# Designing a minibinder for a bacterial HxlR-type protein

A binder that spans both charged and nonpolar surface must pair with polar groups it takes out of water while fitting closely around hydrocarbon. The target here, a bacterial HTH hxlR-type domain-containing protein, poses this problem: arginine-rich helices lie beside strands and a loop rich in valine and proline. All structures and binding outcomes below come from computation, not measurement.

Target sequence: MSRPRAKLTNTFPGCPVESALSFIDGKWKGVILYHLMSEGVLRFNELRRRLPSVTPRMLTRQLRELEEAALLSRTVFPVVPPRVDYALTARGESLKPVIMALKAWGDENVLCDGDSMTLKPLESRSRPELKGA

Starting binder, 77 residues: MDEELEKLLEEKIDEFGRSFGLEKEAAKQGNGKKFLVEILYSLIKNGEYQFNPDEDDEELDEKLFKALEKIYKKYKQ

A model of the two together, with the target as the first chain:
């Protein structure tokens, strides 16, 4: 009798949260998606201006990975000078509730002070709807 | 211009045309190579394209760009 299927006990995929994060993980992917959700269609340099510390090489790699994951599309207008547009796919749009929840949590909980990001004191947050203070 | 560099540049121009879906449009041009060179040069000058984005080899990219620029300038004469 052979052993139980190894992929289910020893090497099976992580939880669905881990799987979802793998597509938007890192410093740039979530923010790229956010700006495309907010603006609809952006060109490369418009994205770069919204991401001031990203290098062109890093932005190129991030956009390629998101395109390979089918979360955004690139449209090339074959004229001189060229126009290249980036926009979300339907699957990329389906991430909007996730990205907006991340934004909402960040707005409520994170204090940006120059280049530093720290957590706000709990007493300064908005009150939740679930139970009153 | 190095013969090996020129051959590599030709390969990179062809890769660009395929990657950006420009092969059919280039075939409609009187000079399809000129068409691809003009678009590629414009994108690189504008910071929207790199020859080797996965490699940290800016020296090779600069050599390729200088070779591309020579070709581009010939077409502009």
């Amino acid at each position: 009798m052979s052993r139980p299927r190894a992929k289910l006990t020893n090497t099976f995929p992580g939880c669905p949260v881990e799987s979802a994060l793998s597509f938007i993980d890192g410093k740039w992917k979530g923010v790229i998606l956010y700006h495309l959700m907010s603006e609809g269609v952006l060109r490369f340099n418009e994205l770069r201006r919204r991401l001031p510390s990203v290098t062109p090489r890093m932005l190129t790699r991030q956009l390629r990975e998101l395109e390979e994951a089918a979360l955004l599309s690139r449209t090339v207008f074959p004229v001189v000078p060229p126009r290249v547009d980036y926009a979300l796919t339907a699957r990329g749009e389906s991430l909007k509730p996730v990205i907006m929840a991340l934004k909402a949590w960040g707005d409520e909980n994170v204090l940006c002070d120059g280049d530093s990001m720290t957590l706000k004191p709990l007493e300064s947050r908005s009150r939740p709807e679930l139970k009153g203070a | 211009m190095d013969e090996e560099l020129e051959k590599l540049l030709e390969e990179k121009i062809d890769e660009f045309g395929r990657s950006f879906g420009l092969e059919k449009e280039a075939a409609k041009q009187g000079n399809g190579k000129k068409f691809l060179v003009e678009i590629l040069y414009s994108l690189i000058k504008n910071g929207e394209y790199q020859f080797n984005p996965d490699e940290d080899d800016e020296e090779l990219d600069e050599k390729l760009f200088k070779a591309l620029e020579k070709i581009y300038k010939k077409y502009k004469q």

The starting design is the first lead, and every change is made to the binder.

1. With I to S at position 39, L to M at 43 and P to I at 53, the predicted complex seems far more loosely bound, and the candidate is dropped. Binder I39 and L43 originally rest against target P82, and binder P53 against target T60. No reliable pose emerges, so the damage cannot be localized.

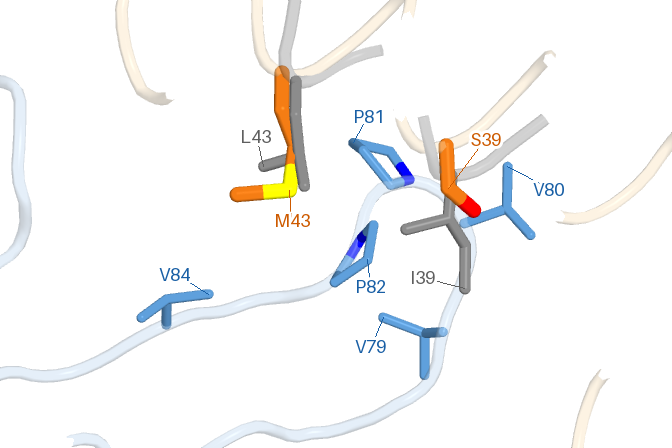
I to S at 39 and L to M at 43 near target V80, P82 and V84, with old side chains gray, new ones orange and target residues blue. These views use one predicted model apiece and draw its polar contacts as dashes; only those that persist from model to model count as bonds in the text.

2. Calculations indicate that D to K at position 14, F to Y at 20 and K to Y at 33 favor complex formation, making this the current lead. Binder Y20 keeps phenylalanine's contacts with target R74 and V76 while adding a polar hydroxyl. Positions 14 and 33 make no lasting target contact, and binder E48 loses its hydrogen bond to target N45. These contacts do not explain the gain.

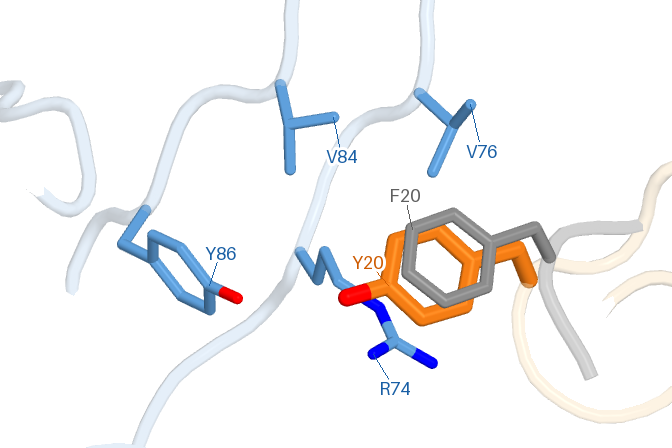
F to Y at 20 beside target R74, V76, V84 and Y86.

3. With E to T at position 38, Q to E at 50 and P to Y at 53, the binder is predicted to grip far worse, and the lead stands. Binder E50 forms salt bridges with target R57 and R61 but gives up glutamine's hydrogen bond to target T60. Binder Y53 lies against target R64, the pose shifts, and binder D54 loses its salt bridge to that arginine. New charge pairs apparently need not compensate for a rearranged interface.

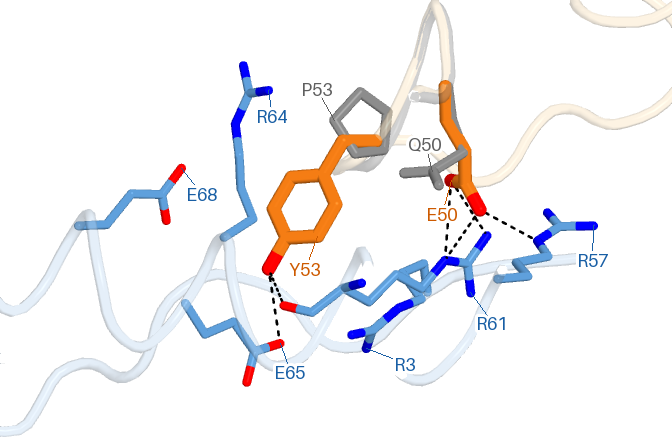
P to Y at 53 and Q to E at 50 near target R57, R61 and R64, with the old binder laid onto the new pose.

4. Against the current lead, the candidate with Q to N at position 50, E to R at 55 and D to Y at 61 ranks far lower for predicted binding and is discarded. It has no dependable pose. All three original residues contact target R57, so removing acids and adding a positive charge plausibly makes that arginine a poorer partner.

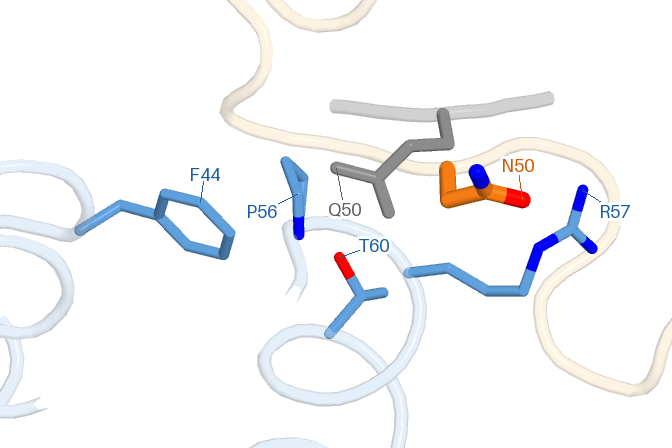
Q to N at 50 near target P56, R57 and T60.

5. With G to K at position 30 and E to D at 55, predicted affinity rises, and this becomes the current lead. Binder D55 preserves the negative charge and the backbone hydrogen bond to target R57, while position 30 stays without a persistent target contact. The contacts leave the improvement unexplained.

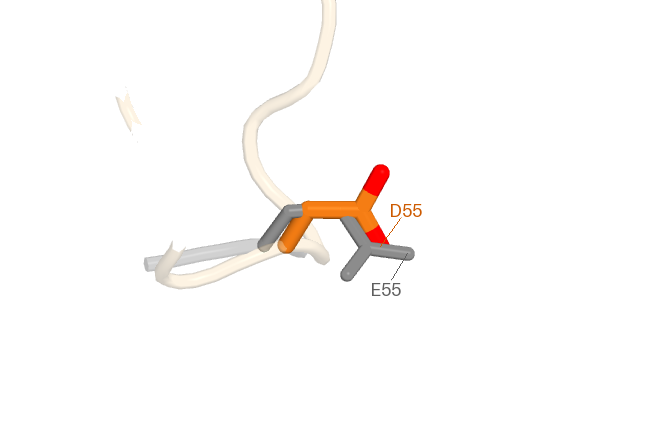
E to D at 55, with no target residue close enough to draw.

6. Upon changing I to F at position 39 and Q to H at 50, the modelled complex forms less readily, so neither is kept. Binder F39 extends isoleucine's contacts with target P78 and P82 to V76, V79 and V80. Binder H50 retains glutamine's partners, including the hydrogen bond to target T60. Nothing in these contacts accounts for the decline.

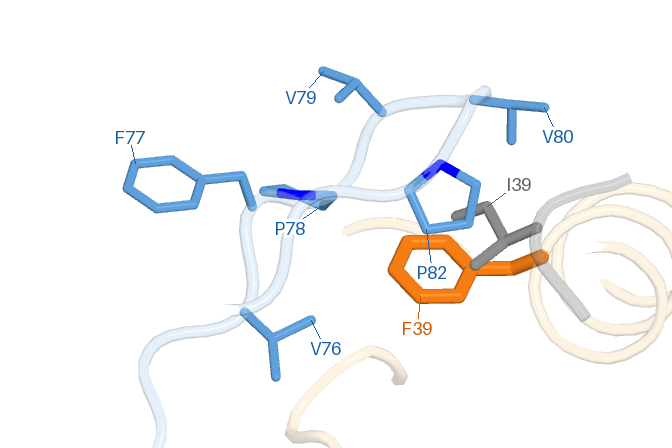
I to F at 39 among target V76, P78, V79, V80 and P82.

7. With E to F at position 38, I to F at 39 and Q to H at 50, the predicted complex seems looser than the lead's, and the candidate is dropped. Binder F38 meets target V80, as glutamate does, while binder N46 loses its backbone hydrogen bond to target N45. The extra ring does not rescue the previous pair.

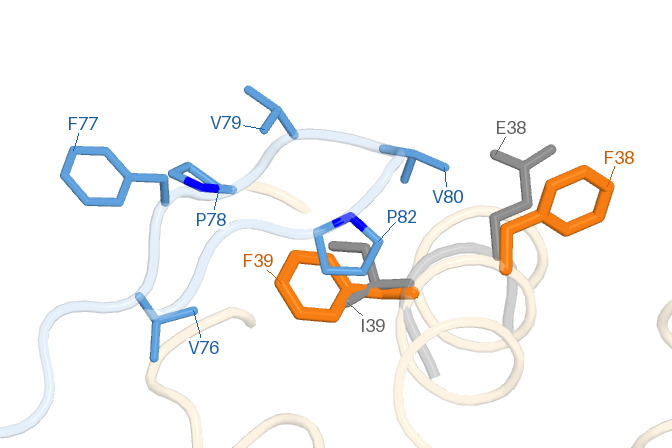
I to F at 39 and E to F at 38 beside target V76 to V80 and P82.

8. Calculations indicate that I to F at position 39, N to D at 46 and Q to H at 50 strongly disfavor complex formation; the lead stays. Binder D46 only grazes target N45 and R48, losing asparagine's backbone hydrogen bond, and binder H50 no longer bonds to target T60. Only D46 distinguishes this from candidate 6, suggesting that the acid deepens the loss despite the nearby arginine.

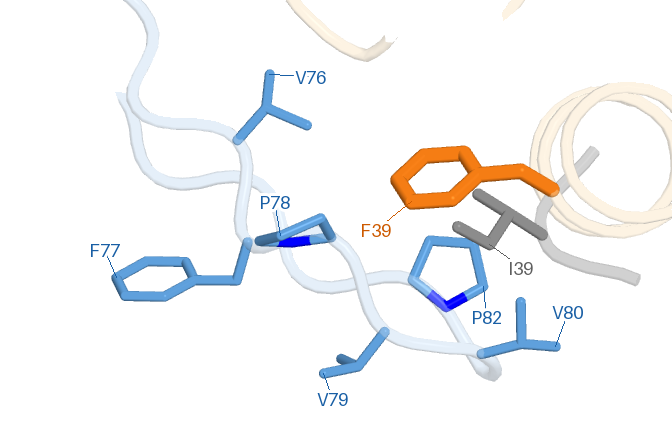
I to F at 39 near target V76, P78, V79 and P82.

9. With N to F at position 52, D to E at 55 and D to E at 61, the binder is expected to grip worse, and the changes are discarded. Positions 52 and 55 lose their backbone hydrogen bonds to target R57, and position 61 loses its salt bridge. Net charge is unchanged, so geometry probably matters around this arginine.

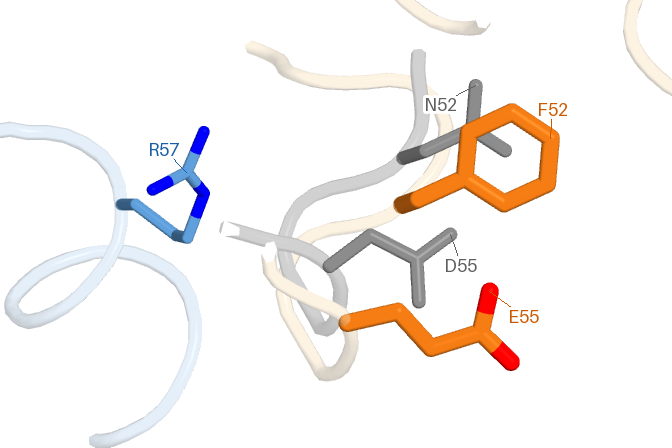
N to F at 52 and D to E at 55 beside target R57.

10. The candidate with L to W at position 43 and G to Y at 47 ranks far below the current lead for predicted binding and is set aside. Its placement is uncertain. In the lead, binder L43 touches target P82 and binder G47 skims target F44, N45, R48 and P56; large rings may not fit there.

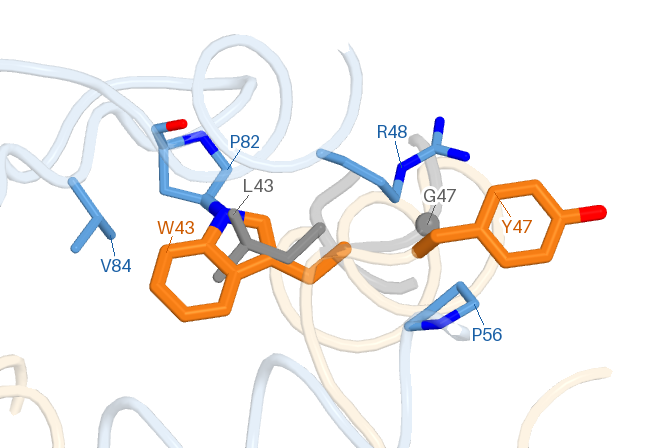
L to W at 43 and G to Y at 47 near target R48, P56, P82 and V84.

11. With L to V at position 43, N to H at 52 and D to L at 57, predicted affinity falls sharply, and the lead is retained. No credible pose results. Binder L43's contact with target P82 and binder N52's backbone bond to target R57 are both at stake, while binder D57 only brushes that arginine.

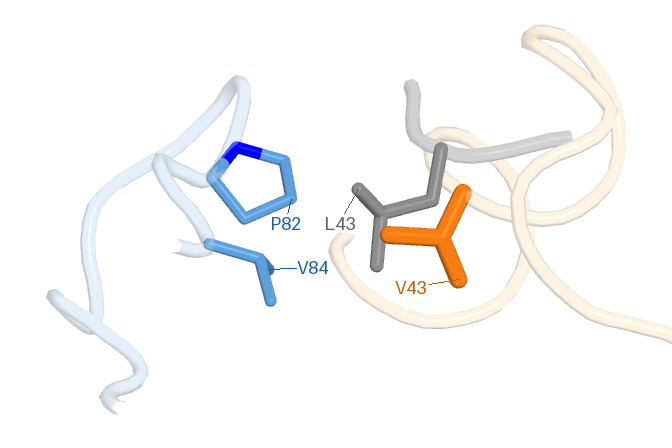
L to V at 43 beside target P82 and V84.

12. Upon changing E to D at position 25, F to Y at 35 and E to Q at 38, the modelled complex forms less readily, and none is adopted. Each keeps its partner, target P78 or V80, and binder Y35 adds a hydrogen bond to the P78 backbone. However, binder I39 loses target P78 and binder E58 loses its salt bridge to target R57, which may outweigh the new bond.

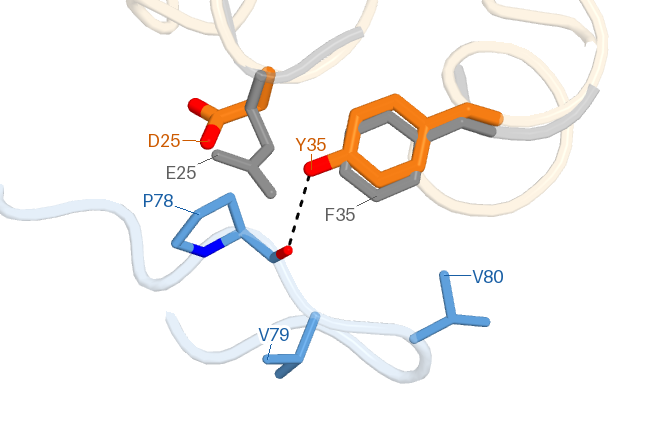
F to Y at 35 and E to D at 25 near target P78, V79 and V80.

13. With L to H at position 43, N to M at 52 and P to A at 53, the predicted complex seems much looser, and the candidate is dropped. It cannot be placed reliably. Histidine brings polarity toward target P82, and losing proline may loosen the binder loop that meets target R57, T60 and R61.

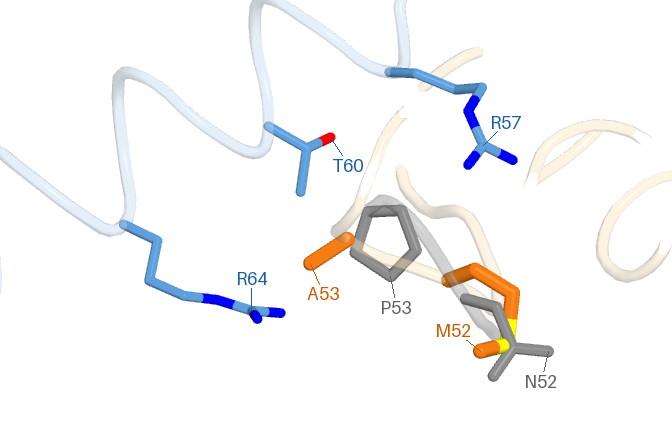
P to A at 53 and N to M at 52 near target R57, T60 and R64.

14. Calculations indicate that Y to F at position 20 and D to N at 55 disfavor complex formation, so both are reverted. Each keeps its contacts, but binder E58 loses its salt bridge to target R57 while binder E48 regains its bond to target N45. The missing hydroxyl, the missing charge or both could be responsible.

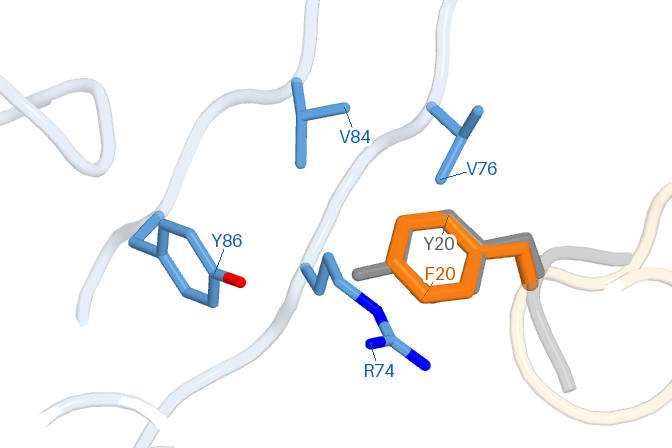
Y to F at 20 beside target R74, V76, V84 and Y86.

15. With E to I at position 38 and D to Y at 61, the binder is predicted to grip far worse, and the lead stands. No trustworthy pose is found. Binder E38 normally touches target V80; tyrosine at 61, as in candidate 4, cannot supply aspartate's salt bridge to target R57, a plausible cost.

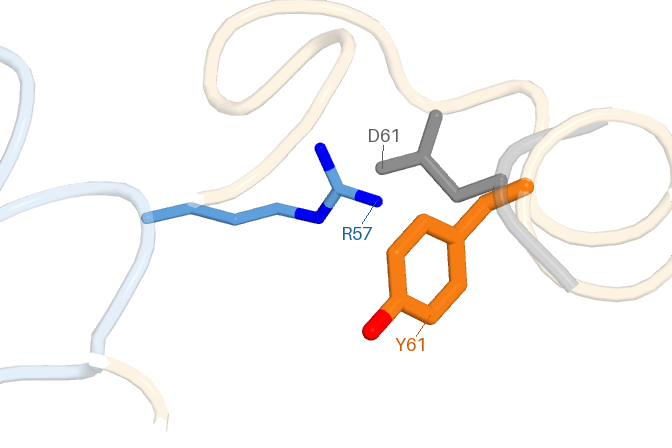
D to Y at 61 near target R57, with the variant laid onto the earlier design's pose.

16. The candidate with Y to L at position 20, E to F at 25 and E to L at 38 ranks far below the current lead for predicted binding and is discarded. The original residues contact target R74, V76, P78 and V80. Losing the ring at 20 may matter, but without a settled pose this remains conjecture.

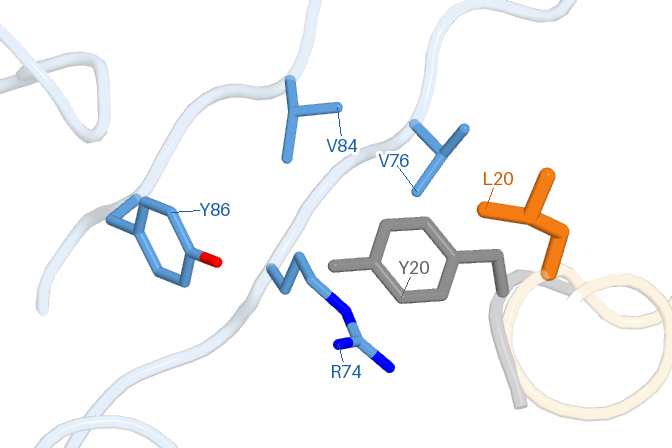
Y to L at 20 near target R74 and V76, with the variant laid onto the earlier design's pose.

17. With E to L at position 25 and G to W at 47, predicted affinity drops steeply, and neither is kept. The binding arrangement is unresolved. Leucine seems chemically compatible with target P78, so suspicion falls on replacing glycine, which may be needed for space or backbone shape.

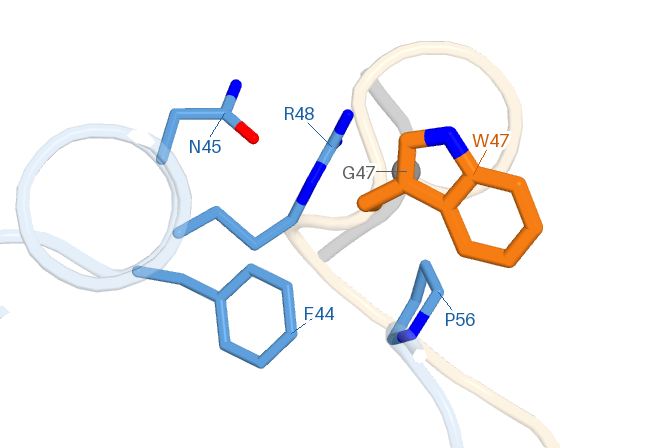
G to W at 47 near target F44, N45, R48 and P56.

18. Upon changing E to F at position 25, I to F at 39 and S to Y at 42, the modelled complex forms more readily, giving a new lead. Binder F25 keeps target P78; binder F39 trades P78 for target V76, V79, V80 and V84 while retaining P82; and binder Y42 adds target V80 to P82. Together the rings probably bury more nonpolar surface. F25 and F39 also occur in weaker candidates, so context matters.

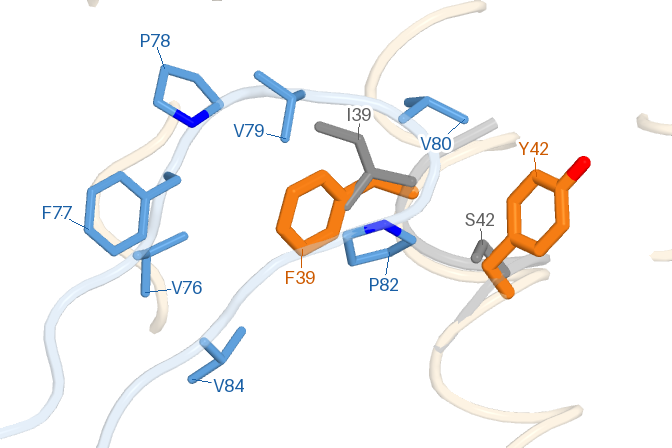
I to F at 39 and S to Y at 42 around target V76, V79, V80, P82 and V84.

19. With N to D at position 46, Q to H at 50 and D to E at 56, the predicted complex seems looser, and the lead is retained. The hydrogen bonds from binder position 46 to target N45 and position 50 to target T60 disappear, and position 56 loses its faint contact with target R61. New bonds from binder E48 to target T60 and Y86 apparently fail to compensate.

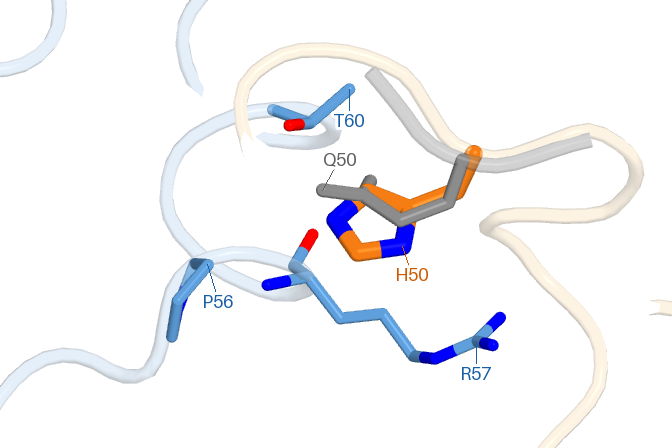
Q to H at 50 beside target P56, R57 and T60.

Candidate 18 is the best design overall, with a confidently modelled interface and far better predicted binding than the start. It accumulates the changes of candidates 2, 5 and 18.

Final sequence: MDEELEKLLEEKIKEFGRSYGLEKFAAKQKNGYKFLVEFLYYLIKNGEYQFNPDDDDEELDEKLFKALEKIYKKYKQ

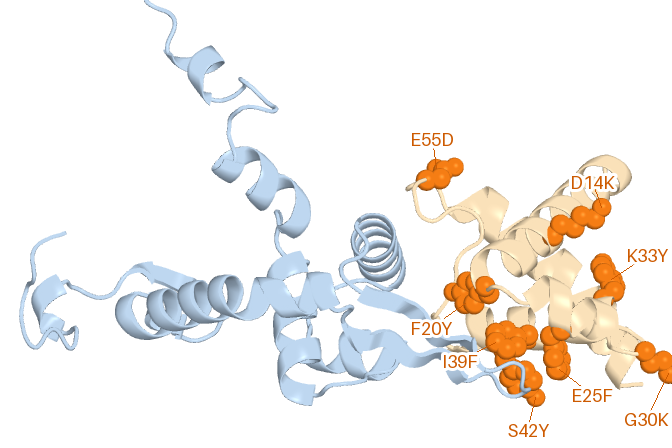
The final complex, target pale blue and binder pale orange, with side chains that differ from the start as orange spheres.

Because changes come in groups, individual preferences remain inferences. Over the target's nonpolar stretch from V76 to V84, the predictions favor aromatic residues at binder positions 25, 35, 39 and 42, with L43 kept against target P82. Beside this, binder Y20 covers target V76 and V84 and hydrogen-bonds to target R74 in the final model.

At the target's helices, the predictions favor preserving the binder's polar geometry: N46 at target N45, Q50 and P53 at target T60, D54 paired with target R64, and N52, D55, E58 and D61 around target R57. They argue against replacing L43, placing large rings at 47, making 46 acidic or disturbing Q50, N52, P53 and D61, since every candidate that does so has weaker predicted binding than its lead.